The surface this nanobody covered on its target, a bacterial addiction module antidote protein of the HigA family, was a patch of helices and adjoining loops, largely hydrophobic but interrupted by polar side chains. Every structure and outcome here was a computational prediction, and none came from an assay.

Target: MKKLKPVSPGELLLEEFLKPMAISRYRLAKEIEVPAQRIGDIVAGKRGVSADTDLRLCRFFGLSNGYWLRAQAAHDSELAERALGAQLQRIRPWSARPAPLAPRPKNTSLLRLNRHD

Starting nanobody: EVQLVESGGGVVQPGGSLRLSCAASGFLFGLYRMEWVRQAPGKGPEWVSSILYDGSRKLYADSVKGRFTISRDNSKNTLYLQMNSLRPEDTALYYCARGPARPNGPPKVDFPYSSQGTLVTVSS

Predicted structure:
């Protein structure tokens, strides 16, 4: 299935919070005590959300801490996955490697070794 | 593109139970409030229940309070509605909808996407 570009934290902030609540980027910056350019850069997708900014935004909007960091992580991971594509296939998962074998008992009892993830 | 696929409807007797599911894709499910809405034959949409993005707050229409339970599993991008003590007046096509991300937005009763819904029929 072809997917649209993932929503950035800045797009989420603008479209789901600032616009519906009629809060300007300038007013938001004043309310959470950050430079106005920081909000502008986040909205434009030029700057990520730091833990400091996440806490300030969460306090102001009444959200659980980490809300914006989780949005950012999802966005960045999806973009990285799309960009890496086949390159990820060259990395062999640890679980696909042979597990170290336990020493066999001398008396030939059969031991089954489970693969480790 | 936002996709919401409902399932779990069916025909049950009054007093029976059903569990509806809504599989979500195309958006960051765990960041949005989700809604259940129903539409009985010949009537407009009626809001049923809402759940906050993290599951920490749930709201119900008075007509279903105490009988229906909304829940979500953000690891599976799935929304649920457990319906107990079903009555004939609960007969409707049930839809899920993506609500606002902000915690205190109004409940949505609009149907922003074409979806099939899942039919619940309660009849003796």
């Amino acid at each position: 299935m072809k997917k649209l570009k993932p929503v950035s934290p800045g797009e989420l902030l603008l479209e789901e919070f600032l616009k519906p609540m009629a809060i300007s980027r300038y007013r938001l910056a004043k309310e959470i005590e950050v430079p106005a350019q920081r909000i502008g850069d986040i909205v434009a997708g030029k700057r990520g959300v730091s833990a400091d900014t996440d806490l300030r935004l969460c306090r102001f909007f009444g959200l659980s801490n980490g809300y914006w960091l989780r949005a950012q992580a999802a966005h960045d991971s999806e973009l990285a996955e799309r960009a890496l594509g086949a390159q990820l296939q060259r990395i062999r998962p640890w679980s696909a490697r042979p597990a170290p074998l336990a020493p066999r008992p001398k008396n030939t009892s059969l031991l089954r070794l489970n693969r480790h993830d | 593109e936002v996709q919401l696929v409902e399932s779990g409807g069916g025909v049950v007797q009054p007093g029976g139970s059903l569990r509806l599911s809504c599989a979500a894709s195309g958006f960051l499910f765990g960041l949005y409030r989700m809604e259940w809405v129903r539409q009985a034959p010949g009537k407009g949409p009626e809001w049923v229940s809402s759940i906050l993005y993290d599951g920490s707050r749930k709201l119900y229409a008075d007509s279903v309070k105490g009988r229906f339970t909304i829940s979500r599993d953000n690891s599976k991008n799935t929304l649920y509605l457990q319906m107990n003590s079903l009555r004939p007046e609960d007969t409707a096509l049930y839809y899920c909808a993506r609500g606002p991300a902000r915690p205190n937005g109004p409940p949505k009763v609009d149907f922003p996407y074409s979806s099939q819904g899942t039919l619940v029929t309660v009849s003796s």

Residues are numbered sequentially along each chain, without an antibody scheme. The binder's first recognition loop, CDR1, lay against target E16, Y67, A71 and A74. CDR2 met target L63, S64 and Y67, while CDR3 covered target E16, F17, P20, M21 and L63. Each variant was made from the best design so far, the parent, and compared with it. All mutations were in the binder.

## Variant 1: L28Y

Given L28Y, predicted binding to the target rose. The CDR1 leucine had rested against target A74. Tyrosine kept that contact, hydrogen-bonded to the A74 backbone and reached target H75. Its longer, hydroxyl-tipped side chain plausibly helped, though the binder also shifted position. This became the parent.

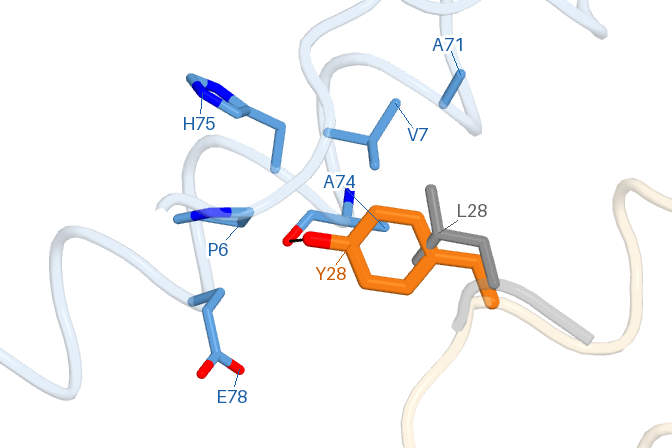
L28Y, with the old side chain gray, the new one orange and target residues, including A74 and H75, blue. Dashes in these pictures mark polar contacts in a single prediction; the text counts only contacts that most of the models share.

## Variant 2: Y28M and A101L

With Y28M and A101L, the binder was predicted to hold the target far less firmly, and it could not be placed reliably. Methionine lacked tyrosine's hydroxyl, and leucine may have crowded the spot where CDR3's alanine fitted against target E16 and F17. Either could have been responsible.

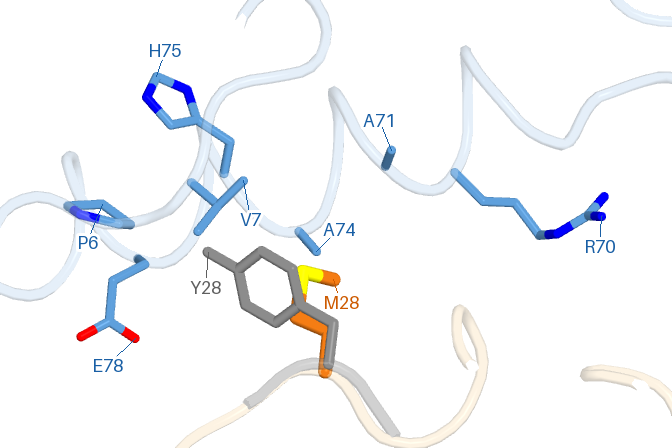
Y28M overlaid on the parent's pose, near target A74 and H75.

## Variant 3: Y53N and D54T

Per the model, Y53N with D54T probably lowered affinity sharply. Both original CDR2 residues had hydrogen-bonded to target S64, and the tyrosine had leaned on target L63 and Y67. No dependable complex emerged, perhaps because asparagine could not replace the ring, or threonine the aspartate.

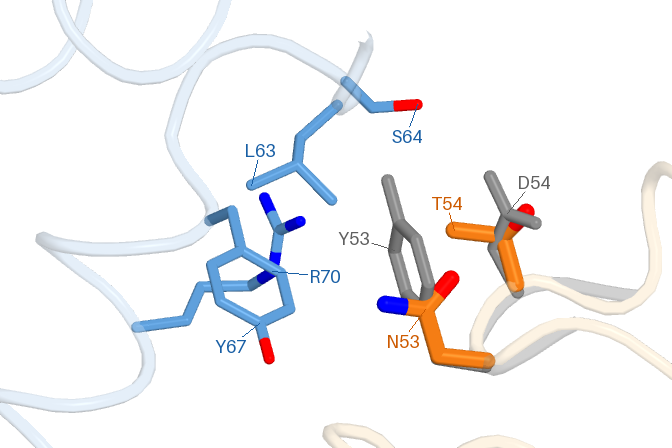
Y53N and D54T overlaid on the parent's pose, near target L63, S64 and Y67.

## Variant 4: Y28T and F111Y

As far as predicted binding went, Y28T with F111Y was beneficial. Threonine only grazed target A74, giving up the hydrogen bond and the contact with target H75, and the binder shifted again. Neither residue at CDR3 position 111 touched the target consistently, so the contacts did not explain the gain. Both mutations were carried forward.

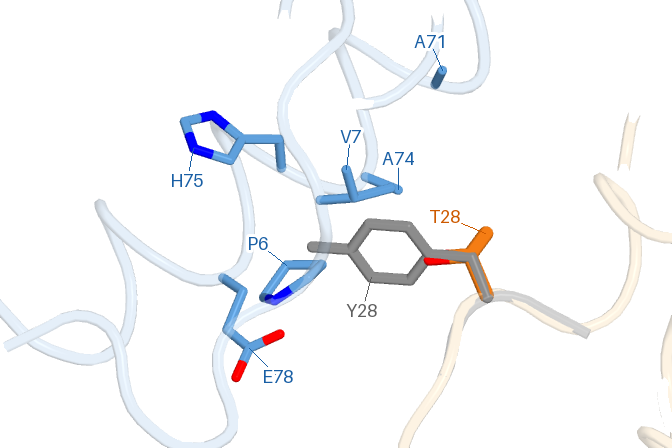
Y28T near target A71, A74 and H75.

## Variant 5: L52I and G105A

Relative to the parent, L52I with G105A was likely beneficial for modelled binding. Neither position, in CDR2 and CDR3 respectively, had lasting contact with the target before or after. Both new residues restrict the backbone more and might have steadied the loops, but the contacts offered no explanation. This became the parent.

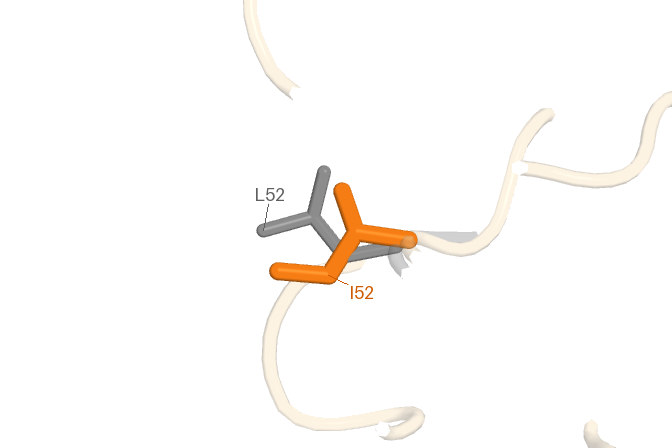
L52I, with no target residue close enough to draw.

## Variant 6: L31F and Y32F

In this binder, L31F with Y32F greatly reduced predicted binding. In CDR1, F31 kept leucine's contacts with target Y67 and A71 and added R70, while F32 stayed against target E16. Elsewhere, binder Y53 lost its packing against target S64, and binder R102 left target P20. The bulkier residue at 31 may have nudged the other loops out of place.

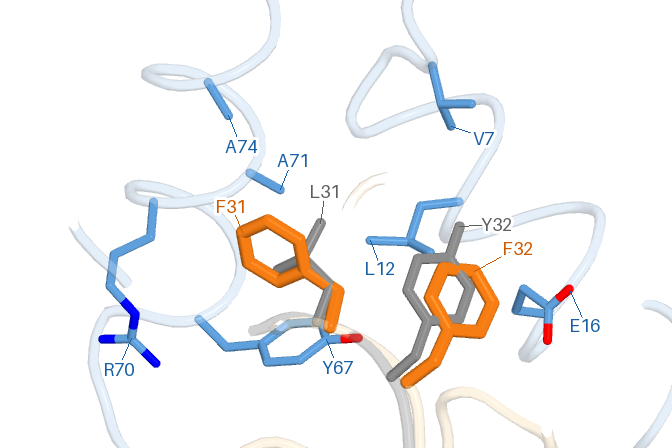
L31F and Y32F near target E16, Y67, R70 and A71.

## Variant 7: A101V and P103M

Given A101V and P103M, computed binding dropped steeply. Valine kept alanine's contacts and reached target Y67, and binder Y32 gained target L12. However, methionine lost proline's contact with target L63, and binder R102 lost target P20. Removing the rigid proline may have loosened CDR3, although valine's bulk could also have contributed.

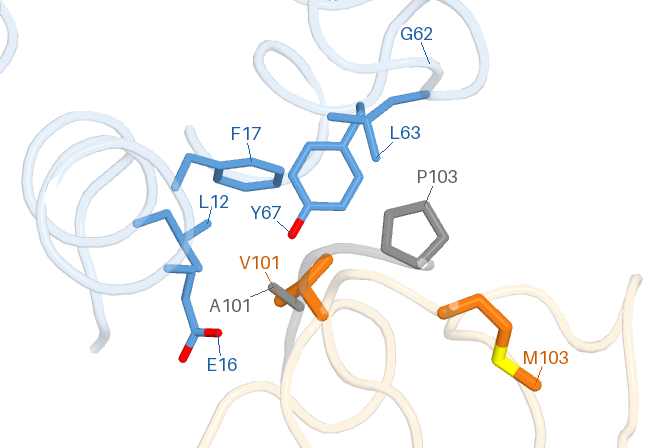
A101V and P103M near target E16, F17, L63 and Y67.

## Variant 8: Y53G and D54N

With Y53G and D54N, the binder's predicted hold was much weaker, and its position became uncertain. Glycine left no side chain to cover target L63, S64 and Y67, and probably made CDR2 floppier. Asparagine also removed the charge from a hydrogen-bond partner of target S64.

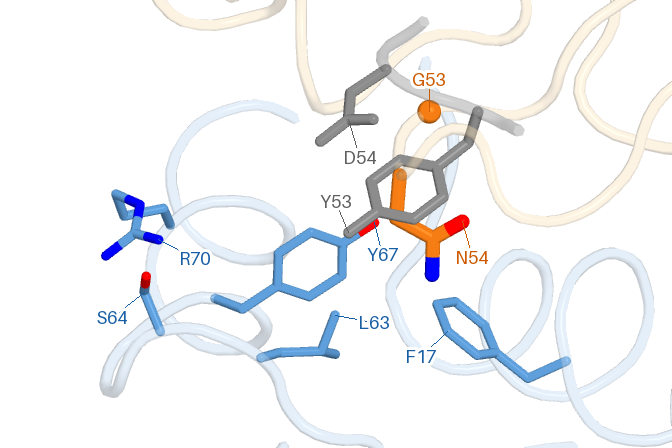
Y53G and D54N near target L63, S64 and Y67.

## Variant 9: L31V and P100K

According to the model, L31V with P100K probably cut affinity severely. Valine retained the contacts with target Y67 and A71 and added L12. Lysine in CDR3, like the proline before it, merely brushed target E16, forming no salt bridge. These contacts did not account for the loss, though altered loop shape might have.

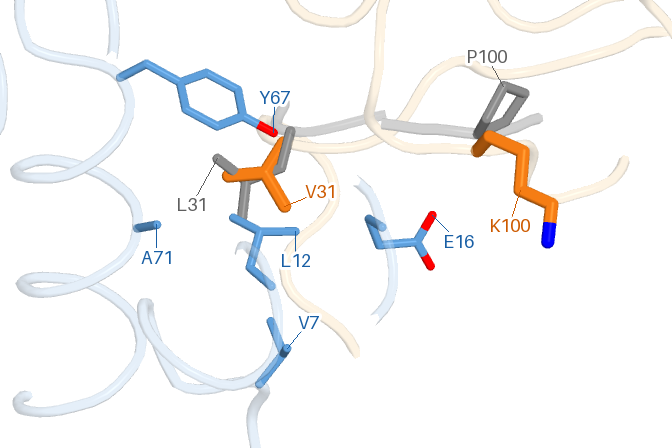
L31V and P100K near target L12, E16, Y67 and A71.

## Variant 10: Y32H and Y53F

For predicted binding, Y32H with Y53F was highly detrimental, leaving no trustworthy arrangement of the two proteins. Histidine offered target E16 a smaller, more polar ring, and phenylalanine had no hydroxyl to hydrogen-bond with target S64. This pairing could not separate their effects.

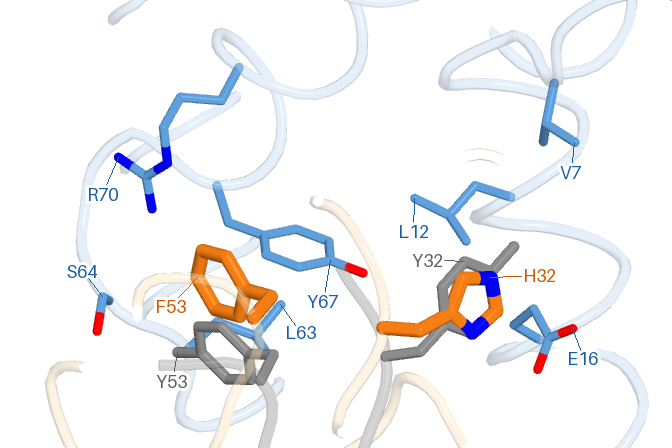
Y32H and Y53F near target E16, L63, S64 and Y67.

## Variant 11: Y32F

Compared with the parent, Y32F was likely neutral for computed binding. Phenylalanine lay against target E16 as tyrosine had, suggesting that the hydroxyl was dispensable. It also pointed to L31F, alone or in combination, as the problem in variant 6. The parent was kept.

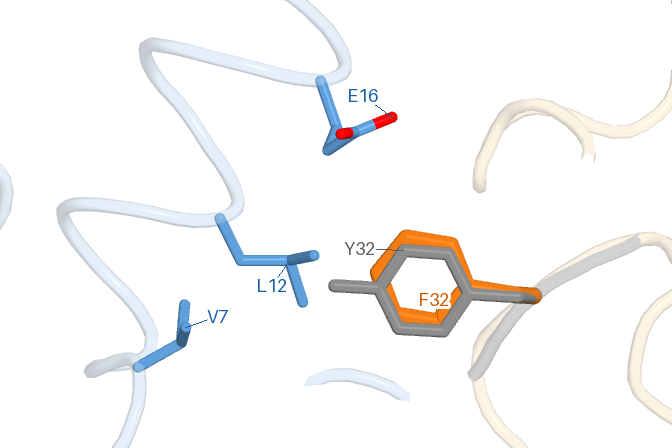
Y32F near target V7, L12 and E16.

## Variant 12: Y53H

Y53H left this binder's predicted binding about the same. Histidine, also a ring with a polar group, preserved the hydrogen bonds to target S64 and the packing against target L63 and Y67. Binder D54 went from hydrogen-bonding with target S64 to simply resting against it. The parent again stayed.

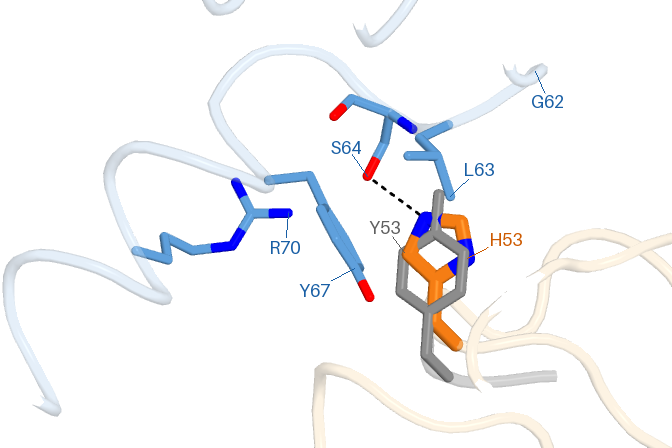
Y53H near target L63, S64 and Y67.

## Variant 13: Y32H

Given Y32H alone, modelled binding fell sharply. Histidine hardly reached target E16, where tyrosine and phenylalanine had both packed. The position seemed to need a larger, less polar ring, perhaps to lie along the glutamate's hydrocarbon stem.

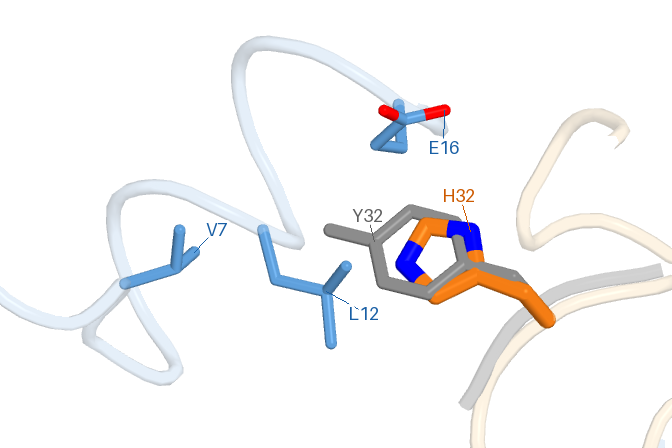
Y32H near target V7, L12 and E16.

## Variant 14: Y32I and P103M

With Y32I and P103M, the binder was expected to grip far less firmly, and no clear binding position was found. The pair removed both the flat ring beside target E16 and the proline beside target L63. As in variant 7, P103M had a companion, so its own cost remained unknown.

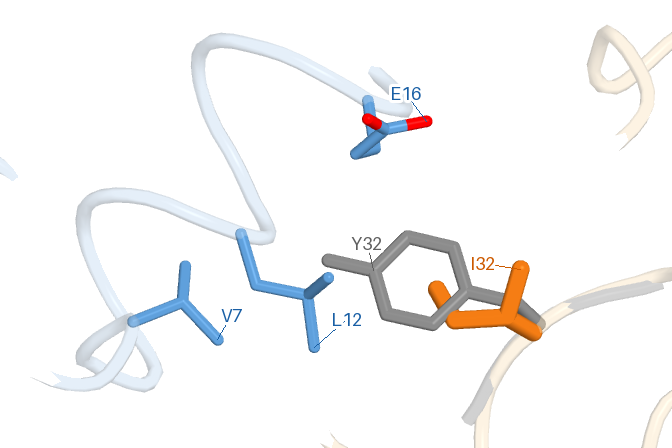
Y32I overlaid on the parent's pose, near target L12 and E16.

## Variant 15: Y53D

Per the model, Y53D probably lowered affinity a great deal. Aspartate still touched target Y67 and formed a salt bridge with target R70, but lost tyrosine's contacts with target L63 and S64. The charge pair apparently could not repay the missing packing and hydrogen bonds.

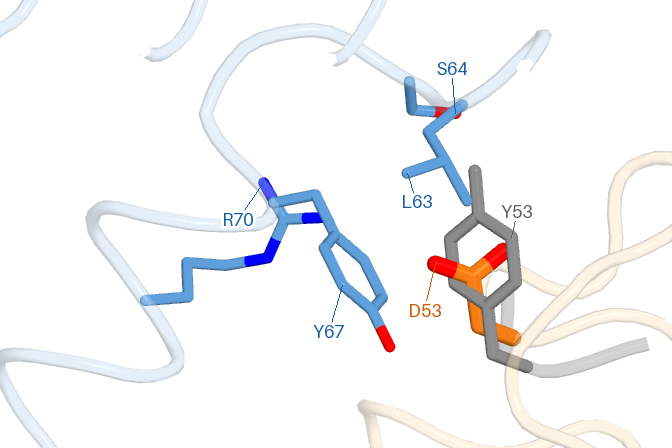
Y53D near target L63, S64, Y67 and R70.

## Variant 16: L31N

As far as computed binding went, L31N was strongly detrimental, and the complex could not be modelled with confidence. Leucine had nestled against target Y67 and A71, a greasy surface that probably suited asparagine's polar amide poorly.

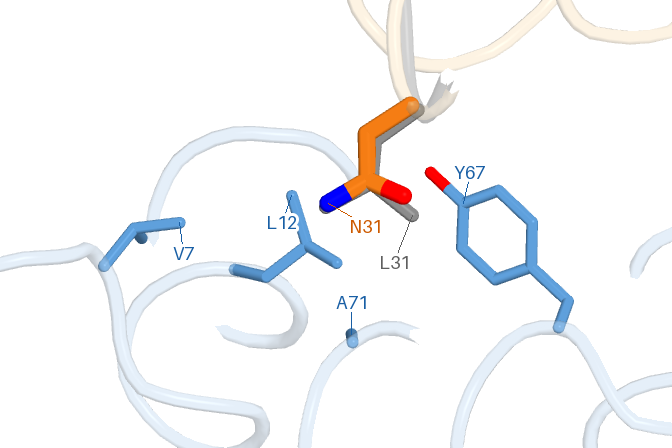
L31N overlaid on the parent's pose, near target Y67 and A71.

## What the target wants

The best design was variant 5, which carried L28T, L52I, G105A and F111Y relative to the start. It was predicted to bind far better than the starting nanobody, with a confidently modelled interface.

Final nanobody: EVQLVESGGGVVQPGGSLRLSCAASGFTFGLYRMEWVRQAPGKGPEWVSSIIYDGSRKLYADSVKGRFTISRDNSKNTLYLQMNSLRPEDTALYYCARGPARPNAPPKVDYPYSSQGTLVTVSS

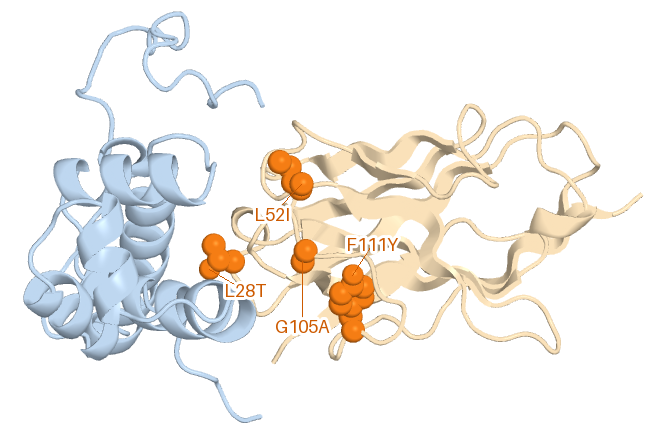
The final complex, with the target pale blue, the binder pale orange and side chains that differ from the start as orange spheres.

In CDR1, the predictions favored leucine at 31, packed against target Y67 and A71 with a backbone hydrogen bond to Y67, and tyrosine or phenylalanine at 32 against target E16. In CDR2, they favored a hydrogen-bonding ring at 53, tyrosine or histidine, spanning target L63, S64 and Y67, with binder D54 alongside. In CDR3, they favored keeping small A101 against target E16 and F17 and rigid P103 against target L63, though these were changed only in pairs. Binder R102 covered target F17, P20 and M21 and was never varied.

The predictions argued against asparagine at 31, histidine at 32 and aspartate at 53, and, less conclusively, against resizing 31 or 101 or replacing the prolines at 100 and 103. Extra contacts alone were a poor guide. The predictions favored preserving the core's shape and chemistry while varying the positions at its edge or outside it.